Side-chain swaps in a minibinder against ribonuclease P protein component 4

The target was ribonuclease P protein component 4 from the TACK group.

Target sequence: MRVKDRRRDYIKDIAVQRIGKLIKLAEEIYSRDQELANRYAELAYRISLRARVKIPKKYKYRICRKCKSFLVPGRNMSVRLKSRREPHLVIKCLVCGYTKRIPYKKGLKVSKSCNNSSGSS

Starting binder sequence: QEESISSEKREDYRPLLNFFLEFFRDLKKYYKEGDSSDVKEEFYFYFELFSDFFGKNFPKSYVKELLEEFKKIIQ

In silico complex, binder last:
């Protein structure tokens, strides 16, 4: 692998890590300044476009795909587990009403804000 | 509002400033003397993005601080 190709891959990896950090900062600021949290999420999206990387799956549901608001479970985002035929999470943006359905894998931990049992590992 | 730039707001801004500086330091690790202009282009793109973000959301003194630290990193 040439040095240029390794450097390009690492630059993308840096961008992915920084997107995650920025989303965590957005979560930390949300209670004090929701508009700034939205701007942090927008910044993370702009980084992802420039670096041509996807926002990691564990974070991509924290930004509404329709209205681009930063989503905090229990505040402006609801998450419900539905398990009729195929278990899935229903994520709803309470700002604009947009709803996203995500396949749920049995046995994996889901965020505590998703109301999974804390007794399960 | 000028009064919203209190010590609490400075605490909110400090982690973001540190985030930007850490981002530049991470990118710097792979910048080498004689590298193509593509790497410099990435530095300048992110600097423009971050300073525009600071100028819209934060006092100009923080934009100046970002610029001063950016110059140290790219040298």
């Amino acid at each position: 692998m040439r040095v240029k190709d390794r450097r390009r891959d690492y630059i993308k990896d840096i961008a992915v890590q920084r997107i995650g950090k920025l989303i965590k900062l957005a979560e930390e600021i949300y209670s004090r300044d929701q508009e700034l949290a939205n701007r942090y999420a927008e910044l993370a999206y702009r980084i992802s476009l420039r670096a041509r990387v996807k926002i990691p799956k564990k974070y991509k549901y924290r930004i509404c795909r329709k209205c681009k608001s930063f989503l905090v479970p229990g505040r402006n985002m609801s998450v419900r587990l539905k398990s009729r035929r195929e278990p899935h999470l229903v994520i709803k943006c309470l700002v604009c009403g947009y709803t996203k359905r995500i396949p749920y894998k049995k046995g994996l931990k889901v965020s505590k804000s998703c109301n999974n049992s804390s007794g399960s590992s | 509002q000028e009064e919203s730039i209190s010590s609490e707001k400075r605490e909110d801004y400090r982690p973001l400033l540190n985030f930007f500086l850490e981002f530049f330091r991470d990118l710097k690790k792979y910048y080498k003397e004689g590298d193509s202009s593509d790497v410099k282009e990435e530095f300048y793109f992110y600097f423009e993005l971050f300073s525009d973000f600071f100028g819209k959301n934060f006092p100009k003194s923080y934009v100046k601080e970002l610029l001063e630290e950016f110059k140290k990193i790219i040298q």

All structures and outcomes described here were predicted computationally, and none has been tested by experiment.

The first mutant combined Glu41Gln and Phe53Trp in the binder's second helix, and it ranked worse than the starting design. Glu41 had only grazed target Arg50, and glutamine made no lasting contact. Trp53 kept the phenylalanine's packing against target Arg39, Tyr40 and Leu43 and added a hydrogen bond to the Arg39 backbone. However, binder Phe19 lost target Lys21 and Leu25, and binder Leu49 lost target Leu43, which may have outweighed the new bond.

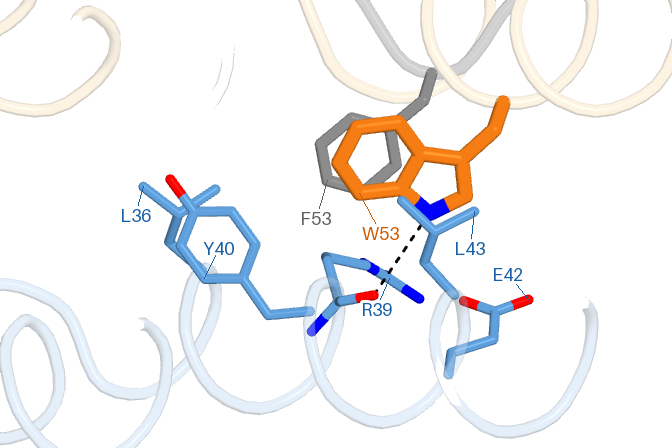
Phe53Trp beside target Leu36, Arg39, Tyr40, Glu42 and Leu43, with the old side chain in gray, the new one in orange and target residues in blue. Throughout, dashed lines are the polar contacts of just the one model drawn; the text follows the consensus of the predictions, so the two can differ.

Glu42Trp, also in the second helix, was predicted to destabilize the complex severely relative to the start. The glutamate had formed a salt bridge with target Arg50, whereas the mutant could not be placed reliably on the target. Either the loss of charge or the bulk of the indole could have been responsible.

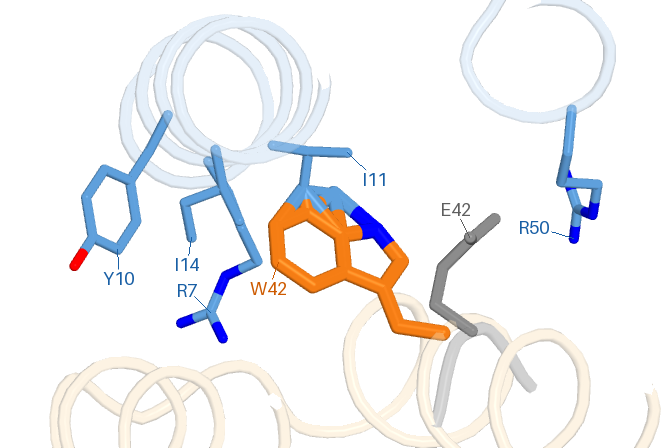
Glu42Trp with target Arg7, Tyr10, Ile11, Ile14 and Arg50.

In the first helix, Phe19Met ranked worse than the starting design. The ring had lain across target Arg18, Lys21, Leu22 and Leu25, but methionine reached only Lys21 and Leu22. Although binder Pro15 picked up target Leu25, a narrow, flexible chain seemed a poor substitute for a flat ring on this broad patch.

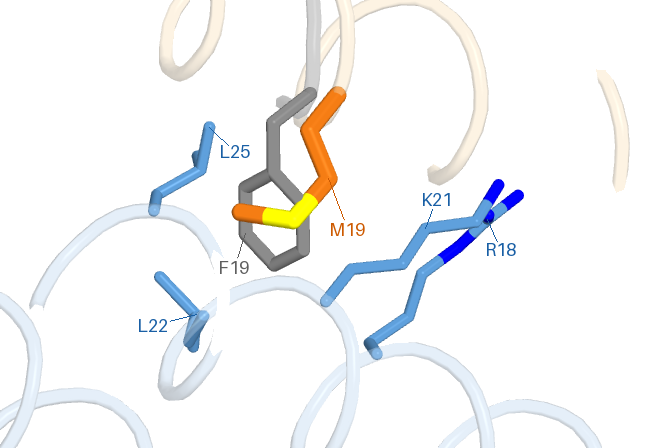
Phe19Met with target Arg18, Lys21, Leu22 and Leu25.

Pairing Phe20Ser in the first helix with Phe50Glu in the second was predicted to diminish binding greatly. Both rings had rested on target Leu43, and Phe50 on Ile47 as well. With polar residues in their place, no dependable binding mode emerged. Serine and glutamate are poor partners for aliphatic side chains, and they may also have loosened the packing between the binder's own helices.

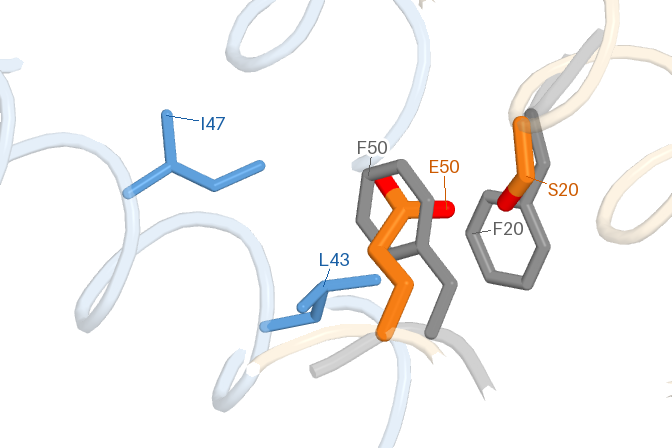
Phe50Glu and Phe20Ser with target Leu43 and Ile47.

Val39Ile, in the second helix, ranked better than the start and became the running best. Valine had scarcely reached target Arg7, while isoleucine, one carbon larger, packed against it, probably using the nonpolar stem of the arginine. The binder's N-terminal loop also rearranged: its Arg10 replaced its Lys9 in a salt bridge with target Asp33 and settled against target Leu36. Binder Asp12 and Phe20 lost their packing on target Ile29 and Leu43, respectively.

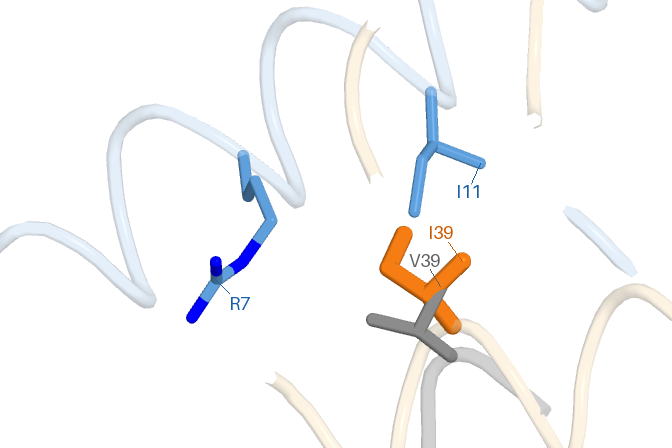
Val39Ile with target Arg7 and Ile11.

On this background, the loop swap Ile5Asn left the ranking essentially unchanged and was not kept. Isoleucine had leaned on target Asp33, and asparagine found no regular partner, so that peripheral contact apparently contributed little.

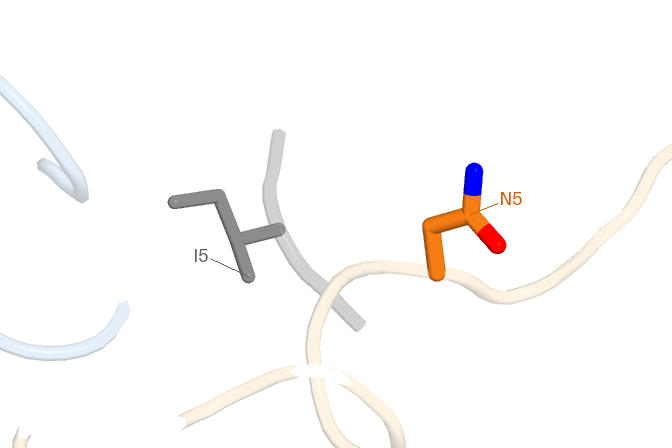
Ile5Asn, with the old binder laid onto the new pose and no target residue near enough to be drawn.

Phe45Tyr, in the second helix, was predicted to destabilize the complex. Both rings lay against target Arg50, so the local contacts did not explain the result. Farther away, binder Glu42 gained target Ile11, but binder Arg10 lost target Asp33 and Leu36, and binder Asn57 came off target Arg39.

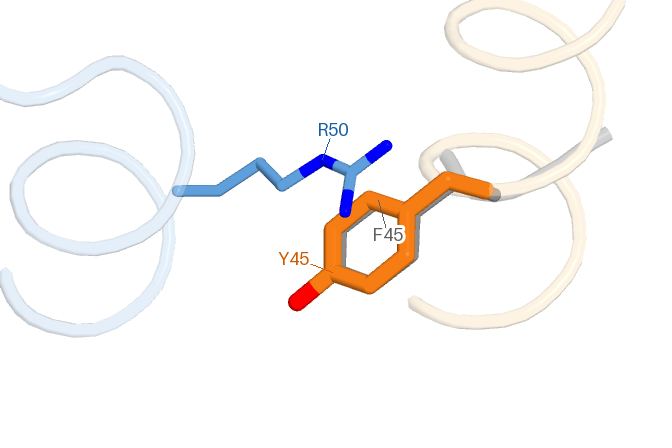
Phe45Tyr with target Arg50.

A mutant carrying Gln1Tyr at the N-terminus and Asn57Asp in the second helix ranked far worse than the running best. Neither residue at position 1 engaged the target consistently. Asp57 turned simple packing on target Arg39 into a salt bridge, yet among other changes binder Arg10 lost its partners and binder Phe50 lost target Leu43. A complementary charge was thus no guarantee of improvement, although the two swaps could not be judged separately.

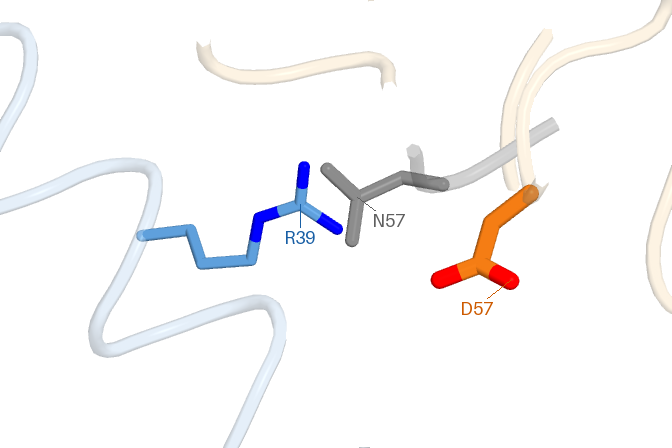
Asn57Asp with target Arg39, the old binder being laid onto the new pose.

Glu22Tyr in the first helix, together with Ser36Gly in the loop between the helices, was predicted to diminish binding sharply. Glu22 had formed salt bridges with target Arg18 and Lys21, and Ser36 had brushed target Arg7. The mutant's position on the target was uncertain. Removing an acid from between two basic residues was a plausible cause, though glycine may also have made the loop too flexible.

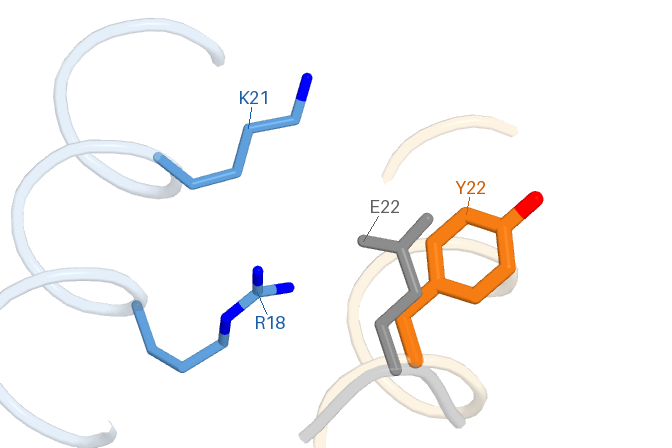
Glu22Tyr with target Arg18 and Lys21.

When Phe23Met in the first helix was combined with Phe45Tyr, the design ranked far worse than the running best. Met23 retained target Arg18 but gave up Ile14, which the ring had also covered. Tyr45 stayed on target Arg50 and hydrogen bonded to the backbone of target Arg46, while binder Tyr46 lost its packing on Arg50. The added polar bond apparently did not make up for the lost packing.

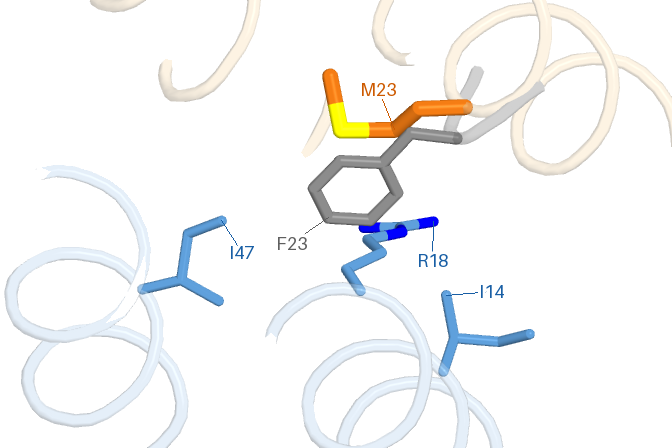
Phe23Met in the double mutant, with target Ile14, Arg18 and Ile47.

Phe23Met alone was predicted to destabilize the complex, though less than the pair had. Methionine again held target Arg18 without Ile14. The binder shifted, and its Asp26 also lost Ile14. This suggested that the ring helped seat the first helix, and that both swaps had contributed to the preceding decline.

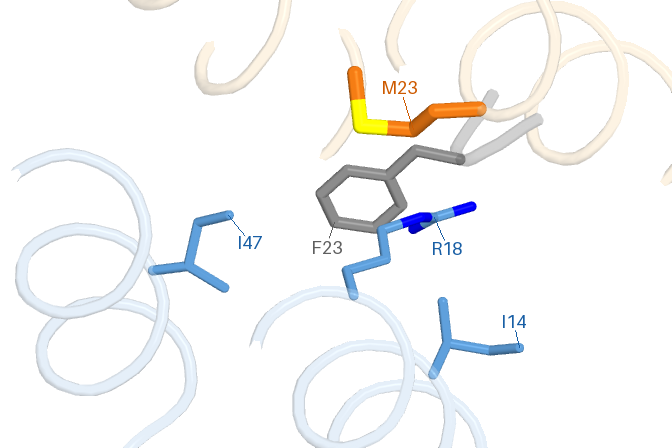
Phe23Met as a single swap, with target Ile14, Arg18 and Ile47.

The first-helix swaps Glu22Asp and Leu27Trp together ranked worse than the running best. The shorter acid kept the salt bridge with target Lys21 but no longer reached Arg18. Leu27 had been in marginal contact with target Ile14, and tryptophan, despite its size, made no persistent contact. The binder moved and its Phe23 slipped off Ile14, a change that either swap could have caused.

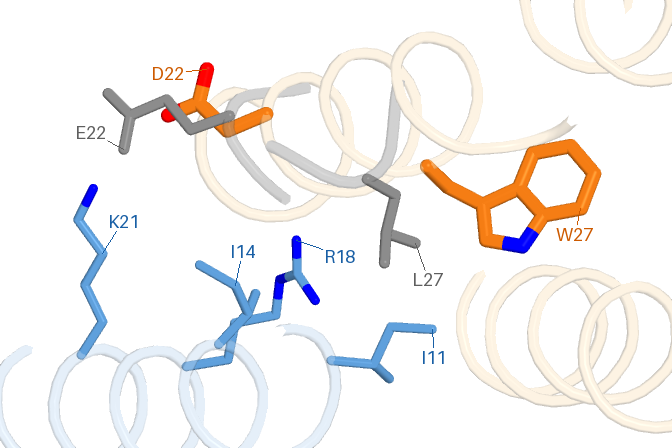
Glu22Asp and Leu27Trp with target Ile11, Ile14, Arg18 and Lys21.

Leu49Phe, in the second helix, was predicted to destabilize the complex greatly. Phenylalanine met the same target residues as leucine, Leu43 and Arg46, so the cost appeared to be indirect. Binder Phe53 lost target Tyr40, binder Arg10 lost its partners, and binder Asp12 came close to the like-charged target Asp33. The larger ring may have been too bulky for this site.

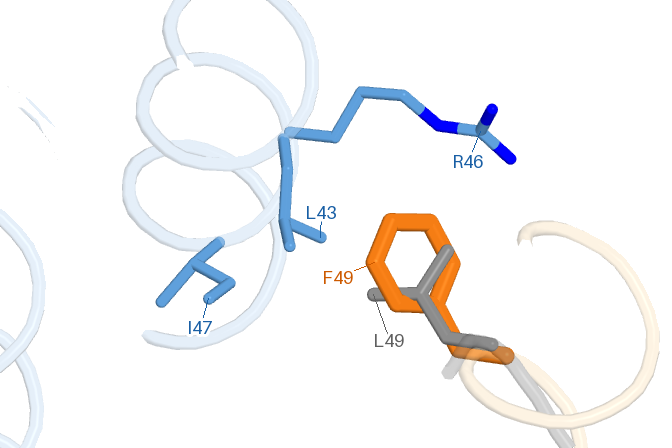
Leu49Phe with target Leu43, Arg46 and Ile47.

Leu16Phe in the first helix and Ser36Asp in the connecting loop were jointly predicted to boost binding, and both joined Ile39 in the running best. Leucine had touched target Tyr40, whereas phenylalanine spanned Tyr40 and Leu43. Aspartate replaced the serine's glancing contact with target Arg7 by packing and a salt bridge. Binder Asn57 also gained target Leu36 and exchanged its packing on target Arg39 for a hydrogen bond. Each swap suited its surroundings, but neither could be credited alone.

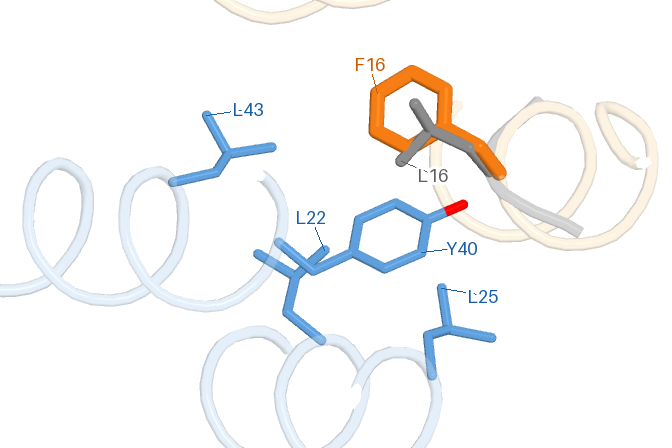
Leu16Phe with target Leu22, Leu25, Tyr40 and Leu43.

The next mutant, with Asp26Tyr in the first helix and Phe58Leu just beyond the second, ranked far worse than the new running best. Asp26 had made a salt bridge with target Arg18, packed against target Ile14 and shared a backbone hydrogen bond with target Tyr10. Phe58 had covered target Leu36. No trustworthy arrangement of the complex was obtained, perhaps because a charge pair and a hydrophobic contact were disturbed at once.

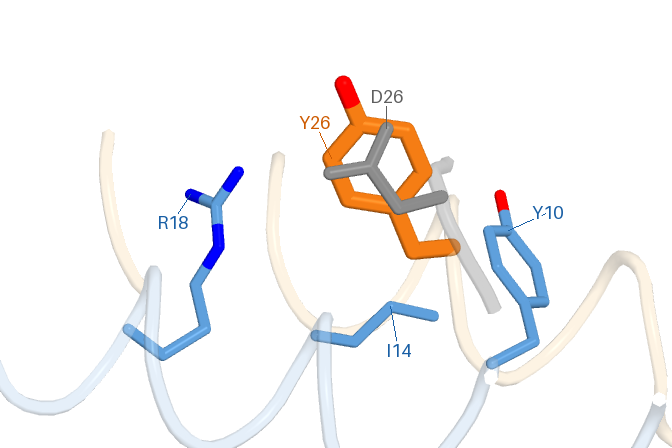
Asp26Tyr with target Tyr10, Ile14 and Arg18.

Phe50Leu, in the second helix, was predicted to stabilize the complex and was carried forward. Leucine kept target Leu43 but gave up Ile47, and binder Glu42 lost target Ile11. The gains lay on the first helix, where Phe19 reached target Leu25 and Leu27 met target Ile11 and Ile14. A smaller side chain that was still hydrophobic may have let that helix sit closer.

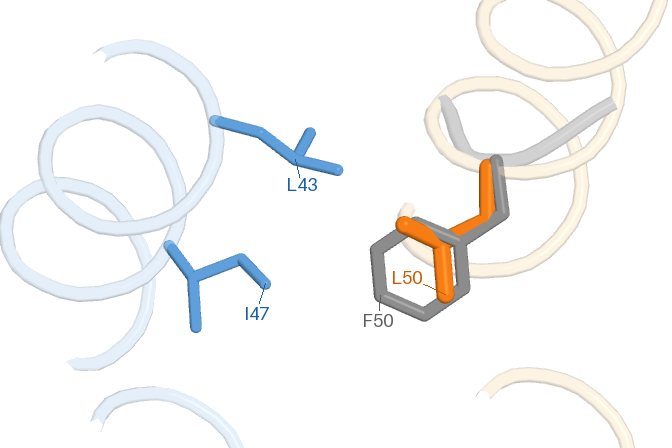
Phe50Leu with target Leu43 and Ile47.

With Phe19Val and Tyr30Lys, both in the first helix, the design ranked far worse than the running best. Valine kept only target Lys21, losing Arg18, Leu22 and Leu25. Tyr30 had nestled among target Arg7, Tyr10, Ile11 and Ile14, with a backbone hydrogen bond to Arg7, but lysine touched only Tyr10, and the binder shifted. The loss of both broad rings probably mattered, and a positive charge may have been unwelcome on this basic surface.

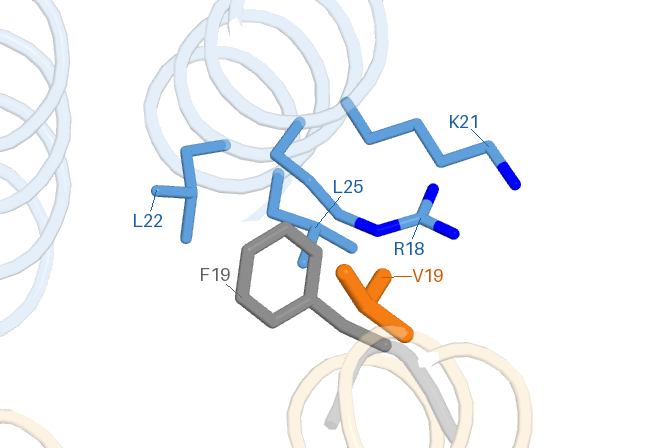
Phe19Val with target Arg18, Lys21, Leu22 and Leu25.

The best design overall carried Leu16Phe, Ser36Asp, Val39Ile and Phe50Leu. It ranked far better than the start, and its interface was predicted with confidence.

Final binder sequence: QEESISSEKREDYRPFLNFFLEFFRDLKKYYKEGDDSDIKEEFYFYFELLSDFFGKNFPKSYVKELLEEFKKIIQ

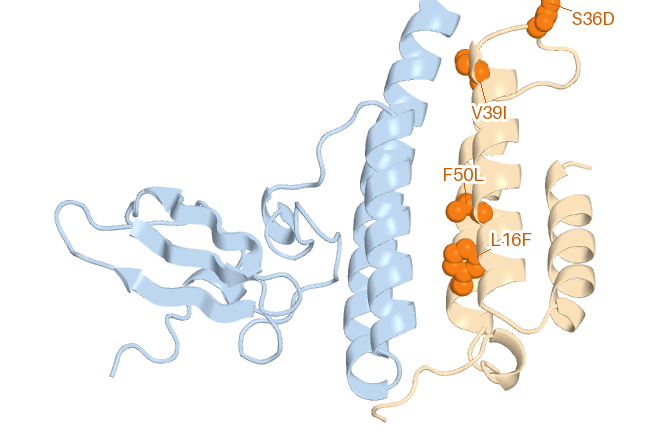
The whole final complex, with the target in pale blue, the binder in pale orange and the side chains that differ from the start as orange spheres.

Taken together, the predictions favored a binder that covered the target's exposed hydrophobic residues and met the neighbouring basic ones with acids. On the first helix this meant aromatic rings: Phe16 on target Tyr40 and Leu43, Phe19 across target Arg18, Lys21, Leu22 and Leu25, Phe23 on target Ile14 and Arg18, and Tyr30 beside target Tyr10 and Ile11. Single swaps supported this directly only at positions 19 and 23. On the second helix, fit seemed to matter more than size, with isoleucine preferred at 39 against target Arg7, leucine preferred to phenylalanine at 49 and 50 against target Leu43, and phenylalanine preferred to tyrosine at 45. Binder Phe53 and Phe58 extended the packing toward target Leu36.

The favored design also paired binder Asp12, Glu22, Asp35, Asp38 and Glu42 with target Arg32, Arg18, Arg7, Arg8 and Arg50, respectively, and binder Arg10 with target Asp33 and Glu35. The salt bridge from binder Asp36 was no longer among its main contacts. The predictions disfavored mutants that put aromatic residues in place of the acids at 22, 26 or 42, polar residues at 20 and 50, or smaller side chains in place of the first helix's rings, although several of these swaps were seen only in pairs. Nor did they reward a new hydrogen bond or salt bridge for its own sake, since several mutants gained one while losing established packing, and ranked worse.